# Fitting a minibinder to a bacterial transcriptional repressor

The surface this binder covers runs from the helices of a bacterial transcriptional repressor across to its neighboring strands. It is rich in arginine and lysine, with tyrosines, a few small nonpolar residues and some glutamate among them. A 70-residue helical minibinder lies over it, making contact mainly through its second and third helices.

Target sequence: MSQALQKFETFLQGTNSRITSQKKEIAELIFKTKDHFEVEDFIEIVRKKHKTISRATLYRTIKQLLDAGLIQKIRTREGKIFYEQSSSQKQHAHIICNQCGELYELKNKKMDEFIQTYCDEIDFKPEYQSLHIYGLCKKCK

Starting binder: MSLWEKLSPRQRRVYDAFMEMVRRGEGRGDPRFERIRRLLEEAWREDSEDMADYALQKAEDYIEAWRRRQ

Computed backbone of the complex, before any changes:
């Protein structure tokens, strides 16, 4: 059982909920997703593999993961919504085109190191972060 | 707190605009429009902010495309 799945189970127990086999499968699939995802695209993938899992169950599980702080929701200026794992080891800058709405992820170790250094200097323990940069992509500028 | 109360002002405007299209019969028979309508109904039935967020995102896209064609 992954650390993320253990945290989810602990969260559910603290809210008088139990992890079902379906919730466990949904959570494991989300935790294996390396990048961001759109909810209905993810639902389509899950339901092809597990035809008995309802849309309602998938959305309820996503809400529980959000409440547990294990995933986060990213809303673009155009209203597009993406989800991704919250992770202290994966901090992404999200670059969003104001014209076409495409989302780009920027991973940069120097940026991550700068942020960690500053947090250390003020004796702050970061749990997760989100950085959004809006502008025009190469195709739309 | 009701789902309506959890919506942003922008989302409420999109909802109202979409429901006006429903009232006028605009988009009737269009599978994309009908899918959005059903998702909105399900979002309220399930009391799901995340379903509403998705459905309203698609409703806004639809309304914008519809208005450009008019």
């Amino acid at each position: 059982m992954s650390q993320a799945l253990q945290k989810f189970e602990t969260f559910l127990q603290g809210t008088n909920s139990r992890i079902t086999s379906q919730k466990k499968e949904i959570a494991e699939l989300i935790f294996k997703t390396k990048d961001h995802f759109e909810v209905e695209d993810f639902i389509e993938i899950v339901r092809k593999k597990h035809k008995t899992i309802s849309r309602a169950t998938l959305y309820r599980t996503i809400k529980q993961l959000l409440d547990a702080g294990l995933i986060q929701k990213i809303r673009t200026r155009e209203g597009k919504i993406f989800y991704e794992q919250s992770s202290s080891q994966k901090q992404h800058a999200h670059i969003i085109c104001n014209q076409c709405g495409e989302l780009y992820e920027l991973k940069n170790k120097k940026m991550d190191e700068f942020i960690q250094t500053y947090c250390d200097e003020i004796d702050f323990k970061p749990e997760y972060q989100s950085l959004h940069i809006y502008g025009l992509c190469k195709k739309c500028k | 707190m009701s789902l309506w109360e959890k919506l942003s002002p922008r989302q409420r405007r999109v909802y109202d605009a979409f429901m006006e299209m429903v009232r006028r019969g605009e988009g009737r028979g269009d599978p994309r429009f009908e899918r959005i309508r059903r998702l909105l109904e399900e979002a309220w039935r399930e009391d799901s902010e995340d379903m509403a967020d998705y459905a309203l995102q698609k409703a806004e896209d639809y309304i914008e495309a519809w208005r450009r064609r008019q």

All structures and binding outcomes here are computer predictions, not laboratory measurements.

At the start, the binder's second helix puts L39 and E42 against target R55, while binder E46 pairs with target R60 and binder R35 with target E40. On the third helix, M51 and Y54 supply packing, D50 and D53 meet the target's basic strand residues, and Q57 rests against target G79 and K80. Each round makes one or more changes to the running best and is judged against it.

## Round 1: R35S, L39R, M51F

With R35S, L39R and M51F, the design is predicted to bind far worse, and no reliable pose emerges. All three original side chains sit near target R55. Serine is too short for R35's salt bridge to target E40, arginine at 39 brings like charges together, and phenylalanine is stiffer than the methionine lying against target R55 and Y59. Any of these could be responsible.

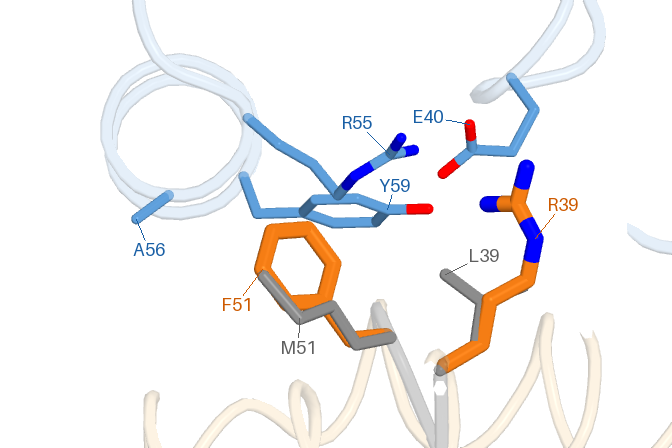
M51F and L39R laid onto the earlier pose near target E40, R55, A56 and Y59, with old side chains gray, new ones orange and target residues blue. Throughout, dashed lines are the polar contacts of just the one model drawn; the text goes by what most predictions agree on, which may be fewer bonds.

## Round 2: R10Y, D53Y, Q57W

R10Y, D53Y and Q57W make the modelled interaction much weaker. Binder R10, on the first helix, only grazes the target, but D53 forms salt bridges with target K73 and R75, and Q57 fits against G79 and K80. Losing that acid and adding bulky rings beside the strands may both hurt, though the variant has no dependable pose to inspect.

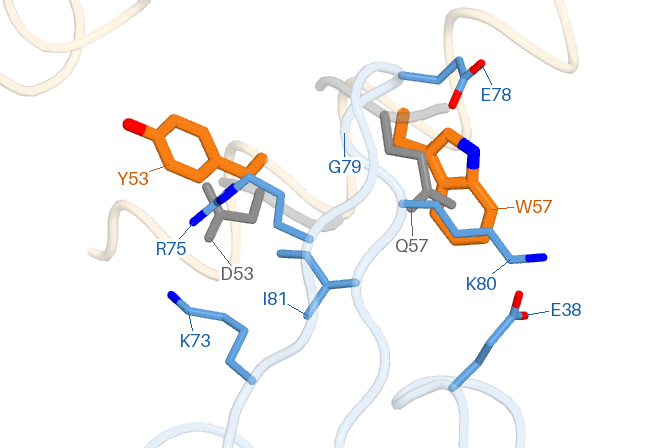
Q57W and D53Y near target K73, R75, G79, K80 and I81.

## Round 3: L39F, M51L, Y54R

Combining L39F, M51L and Y54R gives a design predicted to bind far worse, with its placement left uncertain. The original residues form a band of packing: L39 on target R55, M51 on R55 and Y59, and Y54 on V39 and E40. The changes reshape that whole band at once, so none can be singled out.

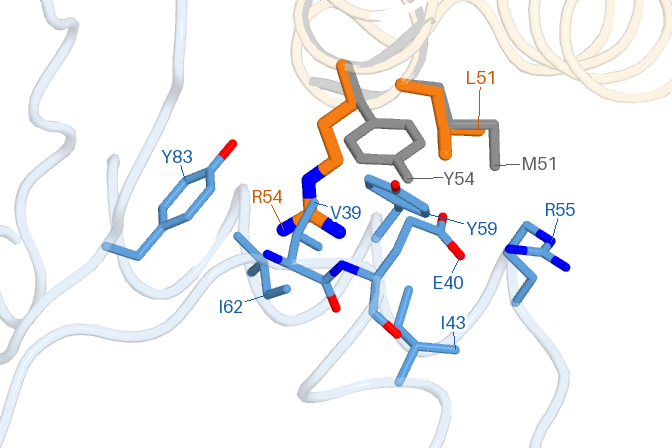
Y54R and M51L laid onto the earlier pose, with target V39, E40, R55 and Y59.

## Round 4: L39I, S48L, K58E

The modelled interaction gets stronger with L39I, S48L and K58E. In the loop between the binder's second and third helices, S48 only brushes target Y59, whereas leucine settles against A56, Y59 and R60. Binder I39 keeps the packing on target R55, and position 58 has no lasting contact before or after. Elsewhere, binder E42 gains packing on target A56, and binder D53 loses its salt bridge to target K73.

Leucine's added nonpolar contact is the most visible explanation, but the changes arrive together and share the credit. All three enter the running best.

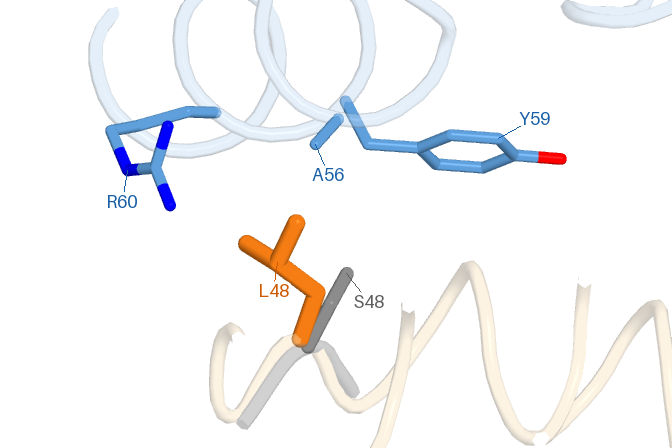
S48L beside target A56, Y59 and R60.

## Round 5: E42Y

E42Y alone leaves the design predicted to bind much worse. Binder E42 lies against target A56, and with tyrosine in its place the model cannot settle on a pose. A plausible reading is that the ring is too bulky for a spot so close to the target's helix.

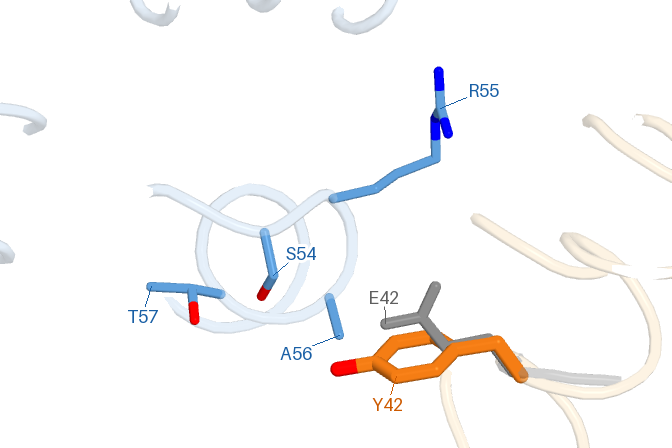
E42Y laid onto the earlier pose beside target S54, R55, A56 and T57.

## Round 6: R35Y, E46K, Y54W

After R35Y, E46K and Y54W, the modelled interaction is far weaker. Binder Y35 hydrogen-bonds to target R55 but gives up arginine's salt bridge to E40, while binder W54 packs on target E40 as tyrosine did. Binder K46 hardly reaches target A56 and R60, where glutamate had packing and a salt bridge.

The binder also shifts, pulling its E42 off target A56 and its L48 off target Y59. The charge reversal facing R60 is a reasonable suspect, although it is not tested alone here.

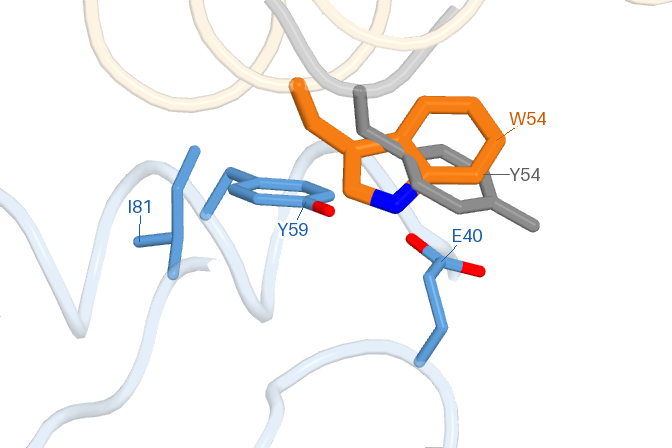
Y54W with target E40, Y59 and I81.

## Round 7: Q57E

The single change Q57E is predicted to make binding far worse, and it leaves no trustworthy pose. In the running best, binder Q57 hydrogen-bonds to the backbone of target G79. Glutamate has nearly the same shape, but it cannot donate a hydrogen bond and brings a negative charge near target E78. Either difference could explain the loss.

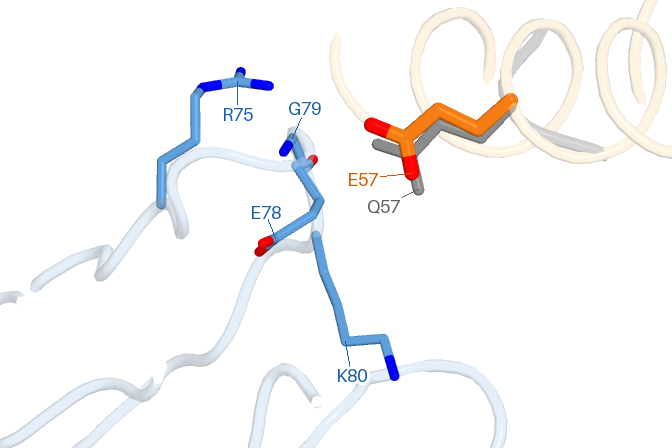
Q57E laid onto the earlier pose near target R75, E78, G79 and K80.

## Round 8: I39L, L48F, Q57P

With I39L, L48F and Q57P, the modelled interaction weakens sharply and the binder has no clear placement. Position 39 returns to leucine, which packed on target R55 in the starting design. Phenylalanine may be too large for L48's seat on target A56, Y59 and R60. Proline cannot make Q57's hydrogen bond and tends to break helices. Their separate effects are unknown.

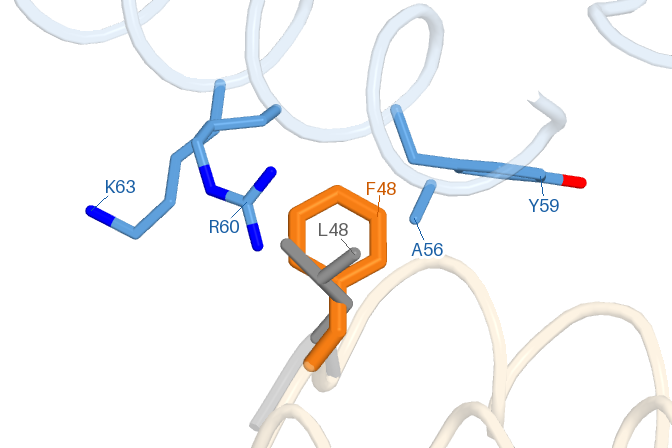
L48F laid onto the earlier pose, with target A56, Y59, R60 and K63.

## Round 9: D50W, M51Y, Y54R

A design carrying D50W, M51Y and Y54R is predicted to bind far worse. Binder D50 packs on target Y59, forms a salt bridge with K73 and hydrogen-bonds to Y83, a combination tryptophan cannot reproduce. The other changes replace the packing of binder M51 on target R55 and Y59 and of binder Y54 on target E40. No reliable pose remains to show which matters most.

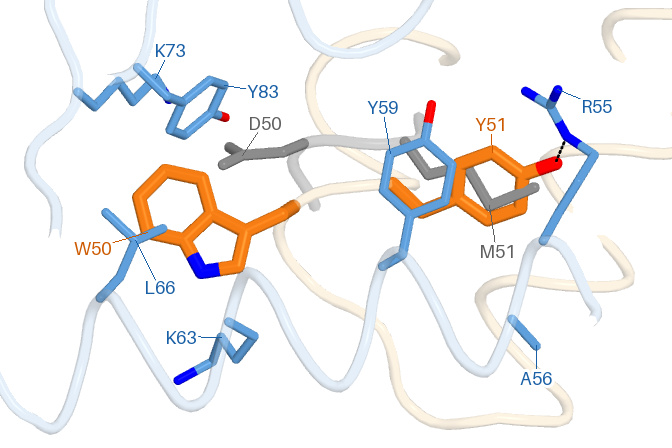
D50W and M51Y among target R55, Y59, K73 and Y83.

## Round 10: E42Q

E42Q leaves the modelled interaction about as strong as before. Glutamine packs on target A56 just as glutamate does. Beside the tyrosine result, this suggests that size and shape matter more at binder position 42 than a negative charge. The running best keeps E42.

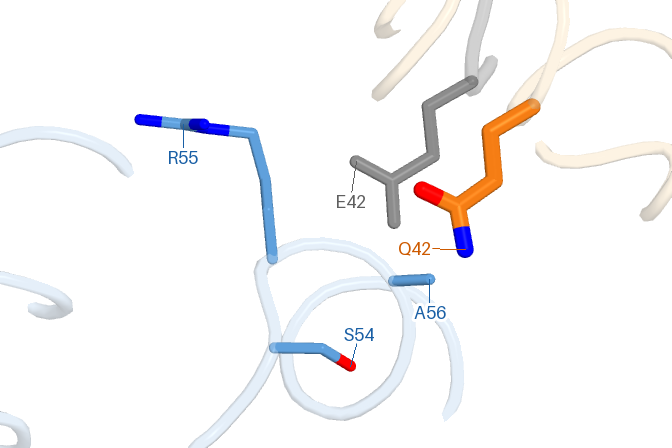
E42Q next to target S54, R55 and A56.

## Round 11: M19E

With M19E, the design is predicted to bind better. Neither residue at this first-helix position holds a steady contact with the target, although a backbone hydrogen bond appears between binder E46 and target R60. Extra negative charge might suit this basic surface, or the binder's helices may settle differently; the contacts do not establish a cause. E19 is carried forward.

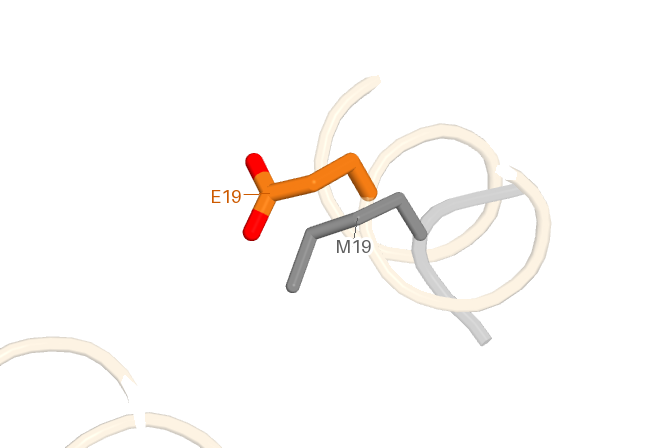
M19E, with no target residue close enough to be drawn.

## Round 12: R35K, E42L, Q57K

R35K, E42L and Q57K together weaken the modelled interaction greatly. Binder K35 stays near the like charge of target R55, and L42 makes only glancing contact with target A56. Binder K57 packs on target E78 and G79, with its hydrogen bond moving from the backbone of G79 to that of E78.

Binder M51 loses its packing on target A56, and the backbone hydrogen bond between binder E46 and target R60 disappears. The new contacts at the strands apparently fail to offset a looser fit on the target's helix.

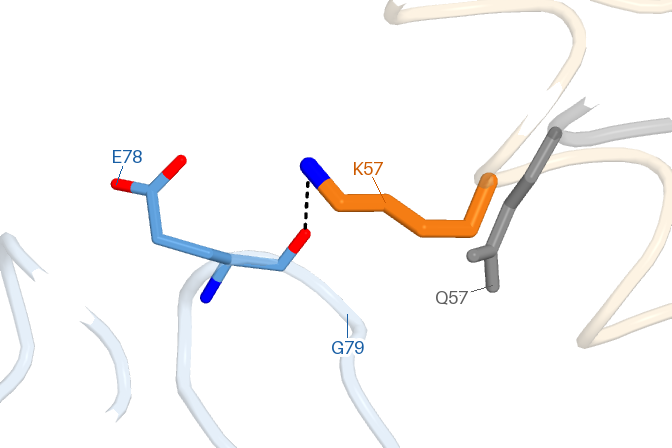
Q57K beside target E78 and G79.

## Round 13: Q11L

Q11L makes the modelled interaction stronger. This is another first-helix position with no sustained target contact in either form, so the interface offers no explanation. Leucine favors helices and might steady the binder's own fold, but that is conjecture. L11 joins the running best.

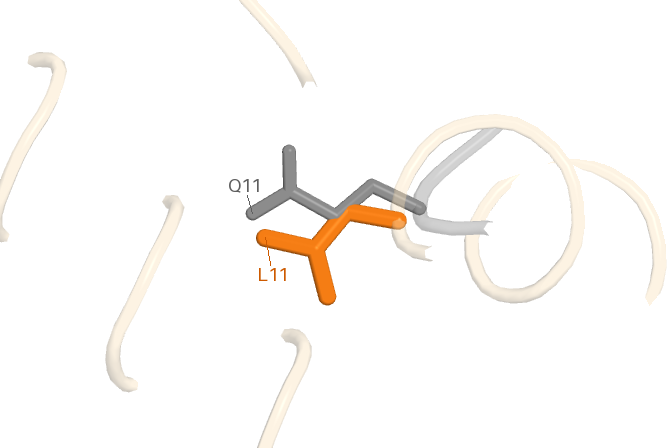
Q11L, with no target residue near enough to be shown.

## Round 14: Y54R

On its own, Y54R is predicted to make binding far worse. Binder Y54 packs on target E40, so arginine might seem a natural partner, yet the model finds no convincing pose. The site may depend on tyrosine's flat ring, and arginine could also be repelled by nearby target R55. This change may have contributed to the losses in rounds 3 and 9.

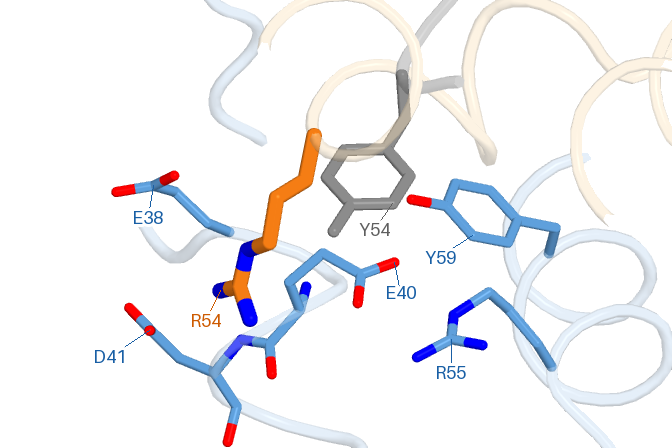
Y54R laid onto the earlier pose near target E38, E40, D41, R55 and Y59.

## Round 15: E42R

The modelled interaction becomes much weaker with E42R, and the pose is no longer well defined. In place of glutamate's packing on target A56 comes a longer, positive side chain near target R55. Since neutral glutamine is tolerated, the trouble is probably the added length or positive charge rather than the missing acid.

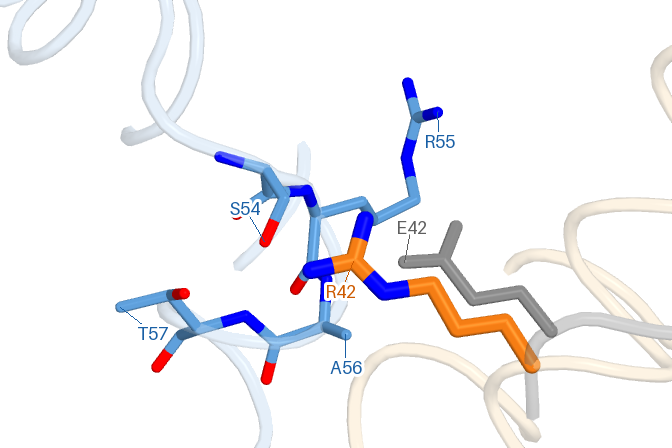
E42R laid onto the earlier pose, with target S54, R55, A56 and T57.

## Round 16: E46R

E46R yields a design predicted to bind far worse, without a dependable pose. Binder E46 forms a salt bridge with target R60, and arginine would turn that attraction into repulsion. The result agrees with round 6, where lysine occupied this position, and here the charge reversal is the only change.

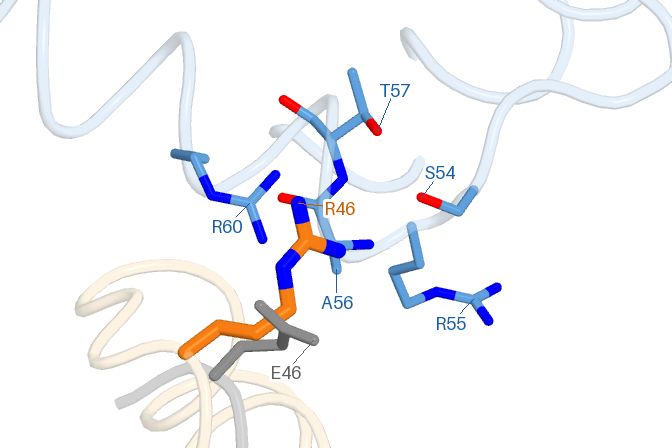
E46R laid onto the earlier pose near target R55, A56 and R60.

## The best design

The overall best comes from round 13 and carries Q11L, M19E, L39I, S48L and K58E. It is predicted to bind far better than the starting design, with a confidently modelled interface.

Final binder: MSLWEKLSPRLRRVYDAFEEMVRRGEGRGDPRFERIRRILEEAWREDLEDMADYALQEAEDYIEAWRRRQ

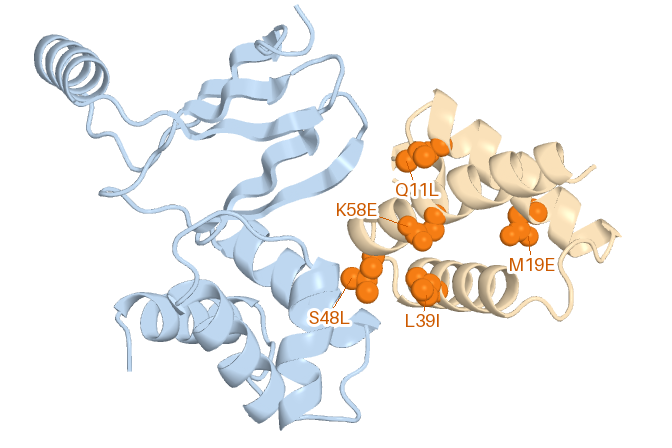
The whole final complex, with the target pale blue, the binder pale orange and side chains that differ from the start as orange spheres.

## What this target wants

On the target's helical patch of R55, A56, Y59 and R60, the predictions favor nonpolar packing from binder I39, L48 and M51, though none is tested alone. Binder position 46 needs to complement target R60, as glutamate does. Position 42 accepts glutamate or glutamine against target A56, and position 54 favors tyrosine against target E40.

Along the strands, the favored design keeps binder D50 with target K73 and Y83, binder D53 with target R75 and I81, and a neutral glutamine at 57 bonding to the backbone of target G79. Away from the interface, L11 and E19 each improve predicted binding for reasons the contacts leave open.

The predictions argue most clearly against arginine at binder positions 42, 46 and 54, tyrosine at 42 and glutamate at 57. Larger aromatic rings at the interface also appear only in variants predicted to bind worse, mostly alongside other changes. What this surface seems to favor is closely fitted, medium-sized side chains, with acids placed where they meet its arginines and lysines.